Scientist: The target is a bacterial anti-sigma factor antagonist: MEVIQSIVQNVNVVRLAGDLDGNTAPGVQAQIMTLTSPNVKMILDMSGVSFMSSAGLRMLLVMYRTIMSQSGKVVLVGLSEDIRDTMLMTGFLDFFTYLETLDDGLKTFSL

The starting design is an antibody Fv: VH: DVQLQESGPSLVKPSQTLSLTCSVTGDSKKKQALSWIRKFPGNRLEYMGYVTEDGETEYNPSLKSRISITRDTSKNQYYLDLNSVTTEDTATYYCANFELDYWGQGTLVTVSA VL: DIVLTQSPATLSVTPGNSVSLSCRASQSILRMLHWYQQKSHESPRLLIKYASALESGIPSRFRGRGRGTRFRLSINSVETEDFGMYFCQQGLVLPLTFGGGTKLEIK

Predicted complex (target, then binder):
């Protein structure tokens, strides 16, 4: 599991690559938490994520709640069909703005 | 198939450390985080915490000062240490994968003078 | 901590009849509610994941439904092998928590 951070005009773009499961999610959560701040703008690019377990879902929730508690905003991009179906089945998709591509995500922040 | 087996003492005296081992067999290549759960007399289940392959842990806040979950990658074994036990720690202890899909058989630990 | 309240505590049924077990969460857990069966001297067995997804090898007479704070497990035409304890478990917020259980017993 890799976590690649970049910044595009004050938007934190965090790209994940690999499986997001019970082994990897705690480490990813720790890294993402170092990137949160008041009013943070974040895009989580999940186009490199082929598998996500319940551990991954819990990590997304913790990230979401932390960002929202600090008046930030997070958008998901690049969900595979399988991951989208899992998030729909679990009810998680109701919490997130999700879009097909990074470019679509950047447009959400008027970029 | 992955199989999980708990082992350790069945009797522990108050104030001692309860130490258990979970042995993992049959897993070919997939790395798994491992959880510990206990069941008290009266059918109450309590999630205790987990450890990842990289050693990351998260514990139930009710146990945070007393619990340690560790692993030995060379032996494919995971360990539970619970310090300063009392009779209230009498329970059946289970290991399970992170998702709680696969559980060990459980081991009853009695804390008694 | 998220509290899961199961009811009834005990449910007596004649084989062949259908039953429904309830689990209520103290706050929304979306669909992150799982059901386990535990028979005497056995480990918990996962029946249903994410409120309604039946695990492989579990008979189709088991059905789960619900979202948010209210969930049900239904067993259509109870068989003698179905008697035992049933627990719900929330998978949304750490620490993971379990309901107090419903004992399904022969009438």
């Amino acid at each position: 599991m890799e976590v690649i951070q970049s910044i595009v005009q004050n938007v934190n773009v965090v790209r994940l690559a690999g499986d997001l499961d019970g082994n990897t999610a705690p480490g990813v959560q720790a890294q993402i938490m170092t990137l949160t701040s008041p009013n943070v703008k974040m895009i989580l690019d999940m186009s490199g994520v082929s598998f996500m377990s319940s551990a991954g879902l819990r990590m997304l929730l913790v990230m979401y709640r932390t960002i929202m508690s600090q008046s930030g905003k997070v958008v998901l991009v690049g969900l595979s069909e399988d991951i989208r179906d899992t998030m729909l089945m679990t009810g998680f998709l109701d919490f997130f703005t999700y879009l097909e591509t990074l470019d679509d995500g950047l447009k959400t922040f008027s970029l | 198939d992955v199989q999980l087996q708990e082992s350790g003492p069945s009797l522990v005296k108050p104030s001692q450390t309860l130490s258990l081992t979970c042995s993992v067999t049959g897993d070919s290549k997939k790395k798994q985080a491992l959880s510990w759960i206990r069941k008290f007399p009266g059918n109450r289940l309590e999630y205790m915490g987990y450890v990842t392959e990289d050693g990351e842990t998260e514990y139930n806040p009710s146990l945070k000062s007393r619990i340690s979950i560790t692993r030995d990658t060379s032996k494919n074994q995971y360990y539970l240490d619970l310090n300063s036990v009392t009779t209230e720690d009498t329970a059946t202890y289970y290991c399970a994968n992170f998702e709680l899909d696969y559980w060990g058989q459980g081991t009853l630990v009695t804390v008694s003078a | 901590d998220i509290v899961l309240t199961q009811s009834p505590a005990t449910l007596s049924v004649t084989p062949g009849n259908s039953v429904s077990l309830s689990c209520r969460a103290s706050q929304s857990i979306l669909r992150m509610l799982h059901w386990y069966q535990q028979k005497s001297h056995e480990s918990p067995r996962l029946l249903i994941k994410y409120a309604s997804a039946l695990e492989s090898g579990i008979p189709s007479r088991f059905r789960g439904r619900g979202r948010g704070t209210r969930f049900r497990l239904s067993i259509n035409s109870v068989e003698t092998e179905d008697f035992g304890m049933y627990f719900c478990q929330q998978g949304l917020v750490l620490p993971l928590t379990f309901g107090g259980g419903t004992k399904l017993e022969i009438k």

What is the site like?

Colleague: It mixes helical residues, including hydrophobic Leu57, Met89 and Phe92 and basic Arg58 and Arg65, with loop residues such as Gly22, Asn23 and Ser53. Target residues have no prefix, while H: and L: mark the antibody's heavy and light chains, each numbered sequentially. All structures, and all verdicts on stronger, weaker or unchanged binding, are computed rather than measured.

Scientist: The first round is H:Thr52→Glu/H:Glu53→Asp/L:Leu94→Ile, in CDR-H2 and CDR-L3. What happens?

Colleague: It is predicted to impair binding, so the start remains the running best. Neither design can be placed reliably on the target, leaving no contacts to explain why.

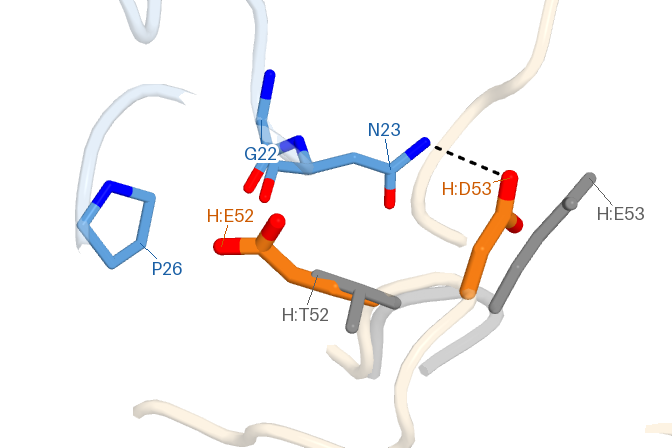
H:Thr52→Glu/H:Glu53→Asp near Gly22, Asn23 and Pro26, with the old binder laid onto the new pose, old side chains gray, new ones orange and target residues blue. In every panel, a dashed line is a polar contact in that particular model; the text goes by what most predictions agree on, which may be fewer bonds.

Scientist: What about L:Gly91→Ala/L:Val93→Glu, both in CDR-L3?

Colleague: The pair is predicted to improve binding greatly and becomes the running best. A credible pose emerges, with the L:Ala91 backbone hydrogen-bonding to Arg58 and L:Glu93 forming a salt bridge with Arg65. Glutamate supplies a complementary charge that valine lacks, and alanine may stiffen the loop, but their shares cannot be separated.

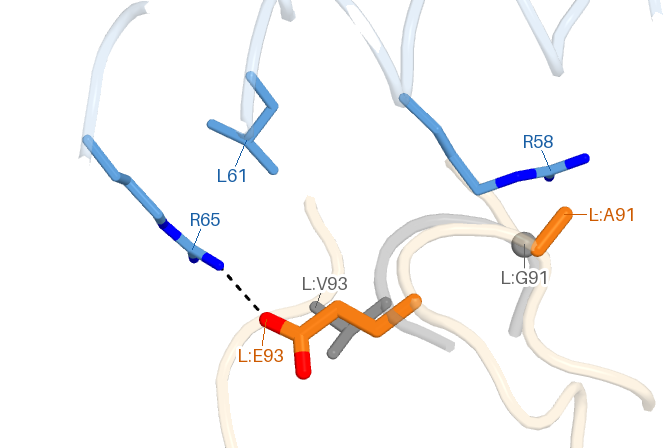
L:Gly91→Ala/L:Val93→Glu beside Arg58, Leu61 and Arg65.

Scientist: And H:Lys30→Arg/H:Thr52→Ser/L:Ala91→Gln, across CDR-H1, CDR-H2 and CDR-L3?

Colleague: These mutations are predicted to impair binding and are dropped. H:Arg30 keeps lysine's salt bridge with Asp19 and adds contact with Phe51, while H:Ser52 meets Asn23 as threonine does. L:Gln91 retains the backbone bond to Arg58 and gains a hydrogen bond to Ser54. The contacts look richer, so they don't explain the setback.

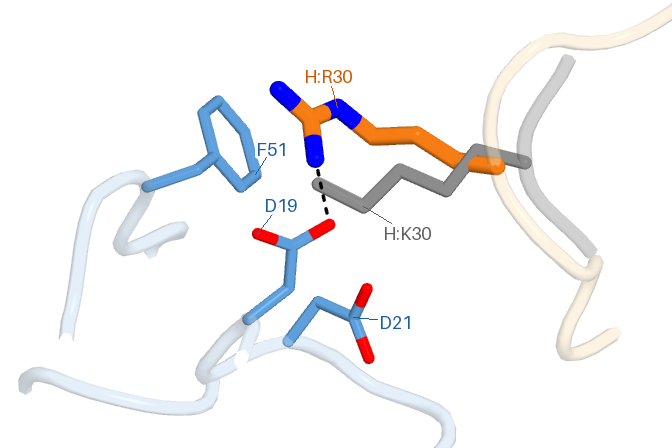
H:Lys30→Arg with Asp19, Asp21 and Phe51.

Scientist: How does H:Lys31→Glu/H:Glu99→Asp/L:Arg31→Tyr fare?

Colleague: It is predicted to improve binding, and all three carry forward. In CDR-H3, the shorter H:Asp99 keeps the hydrogen bonds to Ser53 and Ser54, trading one to the Ala55 backbone for a salt bridge with Arg58. In CDR-L1, L:Tyr31 loses arginine's bond to the Met89 backbone but lies against Met89, Thr90 and Gly91, preserving a backbone-to-backbone bond with Thr90. H:Glu31, like the lysine, only grazes Asn23. No single mutation can take the credit.

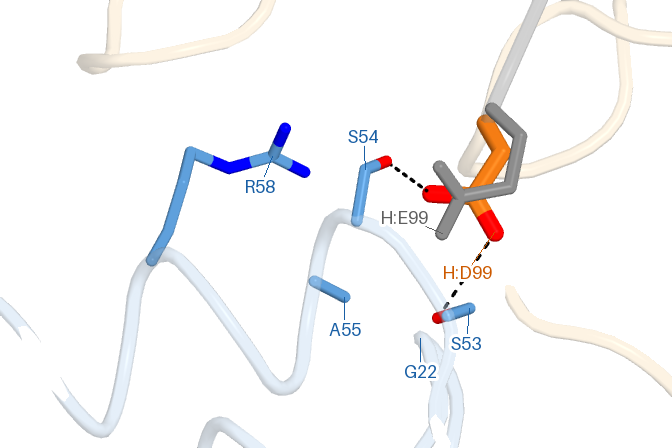
H:Glu99→Asp among Gly22, Ser53, Ser54, Ala55 and Arg58.

Scientist: What does H:Phe98→Leu do in CDR-H3?

Colleague: Leucine is predicted to improve binding and joins the running best. It keeps phenylalanine's contacts with Gly22 and Ala55 and also reaches Pro26. Next door, H:Asp99 exchanges its Arg58 salt bridge for a hydrogen bond to the Gly22 backbone, while H:Glu53 loses a backbone bond to Asn23. Removing the bulky ring may let the loop settle more comfortably.

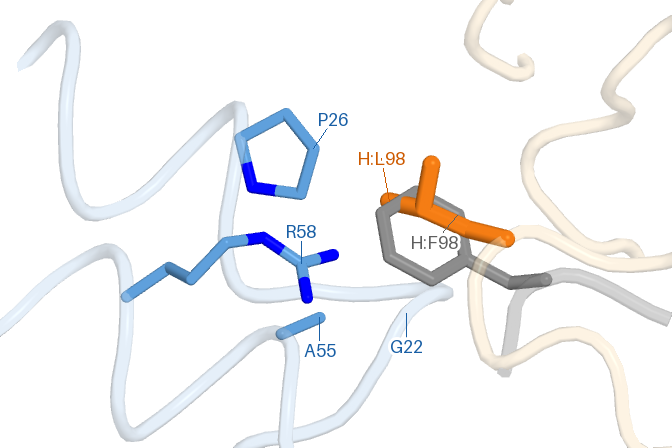
H:Phe98→Leu near Gly22, Pro26, Ala55 and Arg58.

Scientist: And L:Tyr50→Val, in CDR-L2?

Colleague: That is predicted to impair binding severely, so tyrosine stays. It hydrogen-bonds to the Ser54 backbone and rests against Ser54, Leu57, Met89 and Thr90. Valine reaches only Thr90, and H:Asp99 also loses its bond to Gly22. A short side chain without a hydroxyl apparently cannot span this patch.

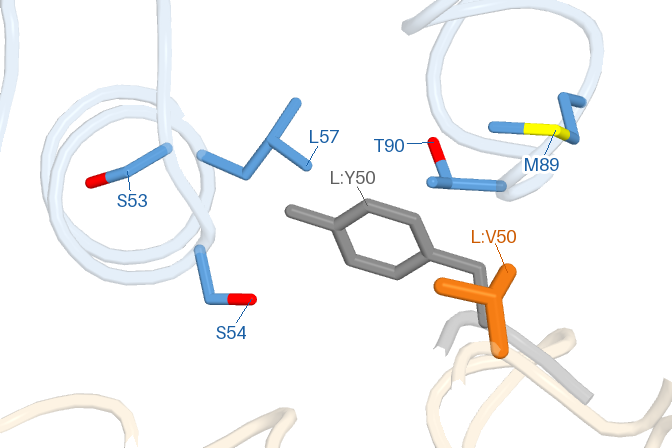
L:Tyr50→Val facing Ser54, Leu57, Met89 and Thr90.

Scientist: What comes of L:Met32→Ser, in CDR-L1?

Colleague: Predicted binding is sharply impaired, and the mutation is discarded. Methionine nestles among Ser54, Leu57, Thr90 and Phe92, whereas the serine variant has no dependable pose. A small polar residue probably leaves this largely hydrophobic surface uncovered.

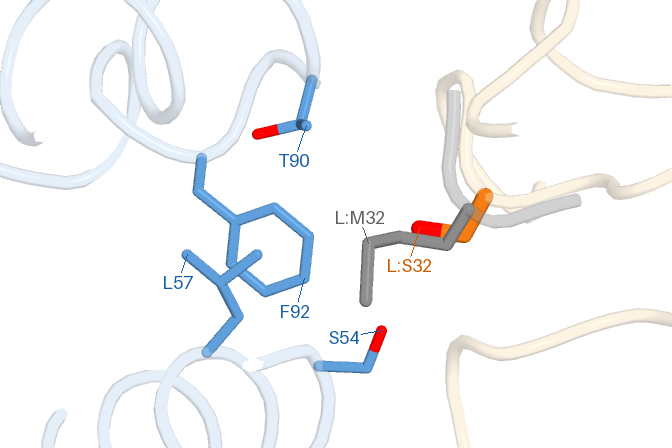
L:Met32→Ser with Ser54, Leu57, Thr90 and Phe92.

Scientist: How about H:Gln32→Phe, in CDR-H1?

Colleague: It is predicted to improve binding and is kept. Both side chains merely brush Asn23, but neighbouring H:Glu31 gains a hydrogen bond to the Met1 backbone and contact with Thr24. The benefit may be indirect, through the loop's shape.

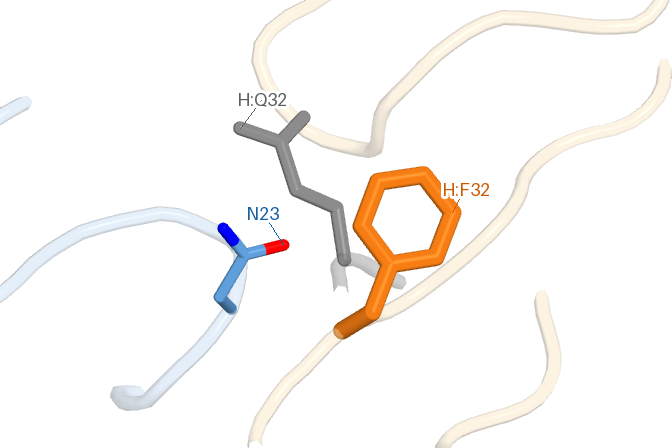
H:Gln32→Phe beside Asn23.

Scientist: Back in CDR-H3, what about H:Asp99→Asn?

Colleague: The amide is predicted to impair binding greatly, so aspartate remains. Aspartate hydrogen-bonds to Ser53, Ser54 and the backbones of Gly22 and Ala55, and with asparagine the pose becomes uncertain. The two are similar in size, but asparagine removes the charge and replaces an acceptor with a donor, suggesting that this spot prefers a carboxylate.

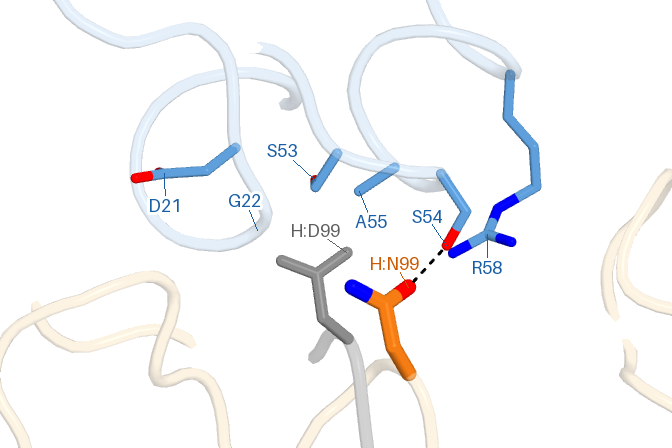
H:Asp99→Asn among Gly22, Ser53, Ser54 and Ala55.

Scientist: What follows from H:Asp54→Glu/H:Glu58→Tyr/L:Ala53→Thr, in CDR-H2 and CDR-L2?

Colleague: This round is predicted to impair binding badly and is set aside. Neither heavy-chain position has a stable target contact before or after, and L:Thr53 skims Met89 just as alanine does. H:Glu31 loses its Met1 and Thr24 contacts, but the size of the drop is largely unexplained.

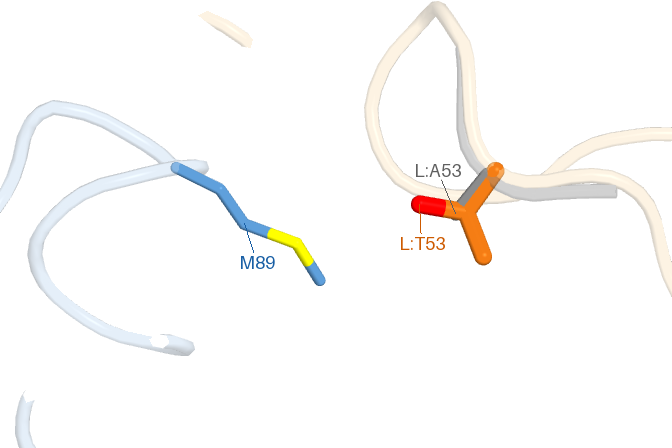
L:Ala53→Thr next to Met89.

Scientist: And L:Tyr31→Ala/L:Leu92→Ile/L:Leu96→Val, in CDR-L1 and CDR-L3?

Colleague: They are predicted to leave binding about unchanged, and the running best stands. L:Ala31 keeps the backbone bond and packing with Thr90 but loses Met89 and Gly91. L:Ile92 holds Leu61 but not Phe92, L:Val96 nearly lets go of Arg58, and the L:Glu93 salt bridge disappears. New contacts may compensate, as L:Tyr50 reaches Thr86 and L:Arg67 bonds to the Met89 backbone.

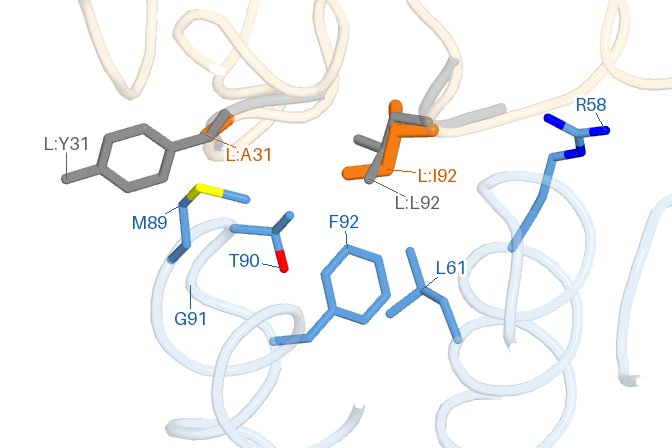
L:Tyr31→Ala/L:Leu92→Ile near Leu61, Met89, Thr90, Gly91 and Phe92.

Scientist: What does H:Glu53→Tyr/H:Glu56→Ile/H:Glu58→Tyr do to CDR-H2?

Colleague: The trio is predicted to improve binding, giving a new running best. Where H:Glu56 hardly reaches Ala30, isoleucine sits against Pro26, a suitable nonpolar partner. Neither tyrosine engages the target steadily, nor do the glutamates they replace. H:Leu98 loses Pro26, and H:Glu31 loses Met1 and Thr24, so those contacts seem dispensable here. The new packing or the reduced negative charge could be responsible.

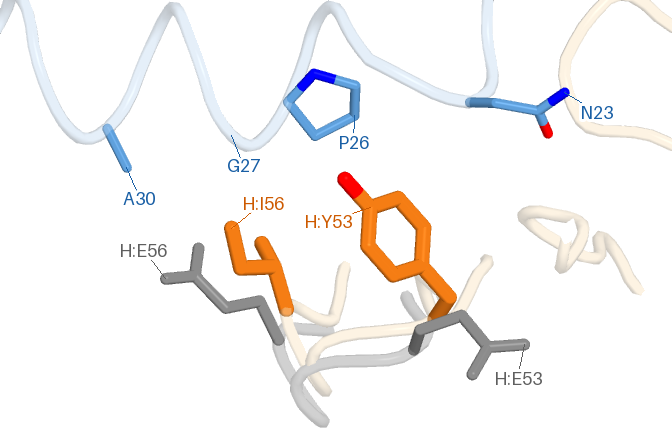
H:Glu56→Ile/H:Glu53→Tyr with Asn23, Pro26, Gly27 and Ala30.

Scientist: How does H:Thr52→Leu/H:Leu98→Pro/L:Leu30→Ile turn out?

Colleague: It is predicted to impair binding and is not kept. H:Leu52 still meets Pro26, H:Pro98 still meets Gly22, and L:Ile30 in CDR-L1 adds Gly91 to leucine's Phe92 and Phe95. Elsewhere, despite some CDR-H1 gains, H:Asp99 loses its Ser54 bond and approaches the similarly charged Asp21. H:Ile56 also leaves Pro26, and L:Tyr31 loses its backbone bond with Thr90. Proline might distort CDR-H3, though this round doesn't isolate it.

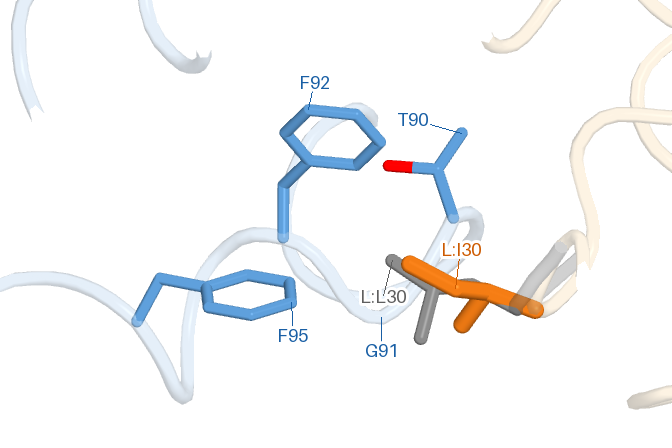
L:Leu30→Ile beside Thr90, Gly91, Phe92 and Phe95.

Scientist: And H:Leu98→Gly alone?

Colleague: Binding is predicted to be roughly preserved, and leucine stays. Glycine scarcely touches Gly22, where leucine rests, and H:Asp99 loses its Ser54 bond. However, H:Ala33, H:Thr52 and H:Tyr53 pick up contacts with Asn23, which may offset those losses.

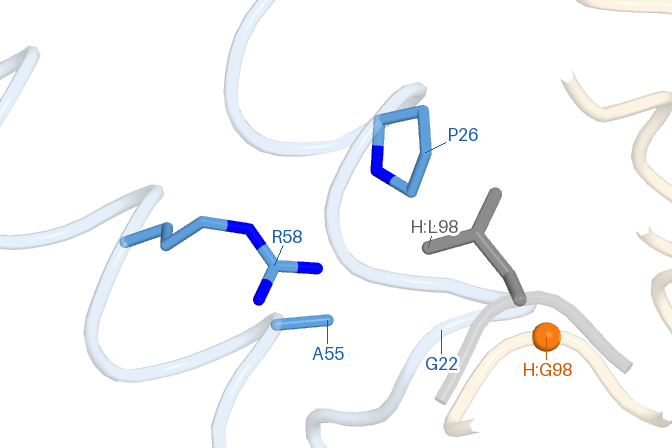
H:Leu98→Gly near Gly22, Pro26, Ala55 and Arg58.

Scientist: What about H:Phe32→Met/H:Tyr50→Trp/L:Tyr50→Arg?

Colleague: Together they are predicted to impair binding severely and are rejected. In the running best, H:Phe32 grazes Asn23, H:Tyr50 in CDR-H2 leans on Pro26, and L:Tyr50 covers Ser54, Leu57, Met89 and Thr90. The variant cannot be positioned with confidence. Given the valine result, losing L:Tyr50 is a plausible cause, but the other mutations may contribute.

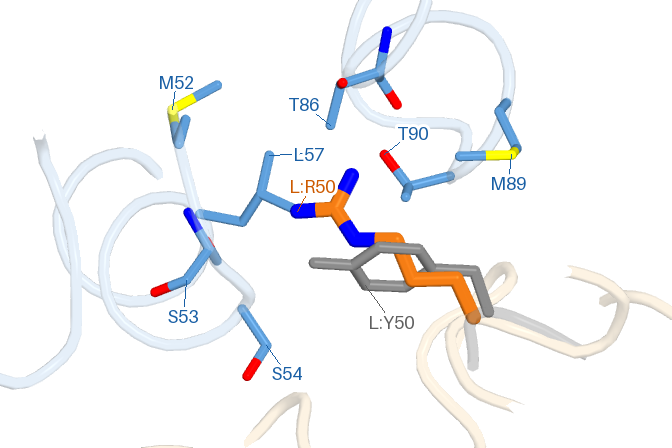
L:Tyr50→Arg near Ser54, Leu57, Met89 and Thr90, with the variant laid onto the earlier design's pose.

Scientist: Which design is best overall?

Colleague: The one from round twelve: VH: DVQLQESGPSLVKPSQTLSLTCSVTGDSKKEFALSWIRKFPGNRLEYMGYVTYDGITYYNPSLKSRISITRDTSKNQYYLDLNSVTTEDTATYYCANLDLDYWGQGTLVTVSA VL: DIVLTQSPATLSVTPGNSVSLSCRASQSILYMLHWYQQKSHESPRLLIKYASALESGIPSRFRGRGRGTRFRLSINSVETEDFGMYFCQQALELPLTFGGGTKLEIK

It carries H:Lys31→Glu/H:Gln32→Phe/H:Glu53→Tyr/H:Glu56→Ile/H:Glu58→Tyr/H:Phe98→Leu/H:Glu99→Asp and L:Arg31→Tyr/L:Gly91→Ala/L:Val93→Glu. It is predicted to bind far better than the start, with a confidently modelled interface.

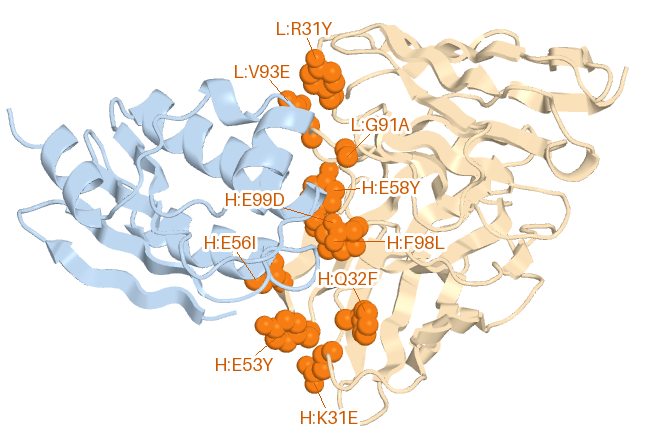
The final complex, with the target pale blue, the binder pale orange and side chains that differ from the start as orange spheres.

Scientist: So what does this target want from a binder?

Colleague: The predictions favor a carboxylate at H:Asp99, bonding to Gly22 and the Ser53 to Ala55 stretch. They also favor aromatic L:Tyr50 and long, nonpolar L:Met32 over Leu57 and Thr90. Single mutations support all three.

Around that core, the modelled interface has L:Leu30 and L:Leu92 on Phe92, and H:Tyr50, H:Thr52 and H:Ile56 on Pro26. Hydrophobic H:Ile56, small L:Ala91 beside Arg58 and acidic L:Glu93 facing Arg65 are favored, though only as parts of combined mutations. H:Phe32 seems to help indirectly, and H:Leu98 does better than phenylalanine, with glycine tolerated.

Above all, the predictions argue against neutralizing H:Asp99 or putting short side chains in place of L:Tyr50 and L:Met32.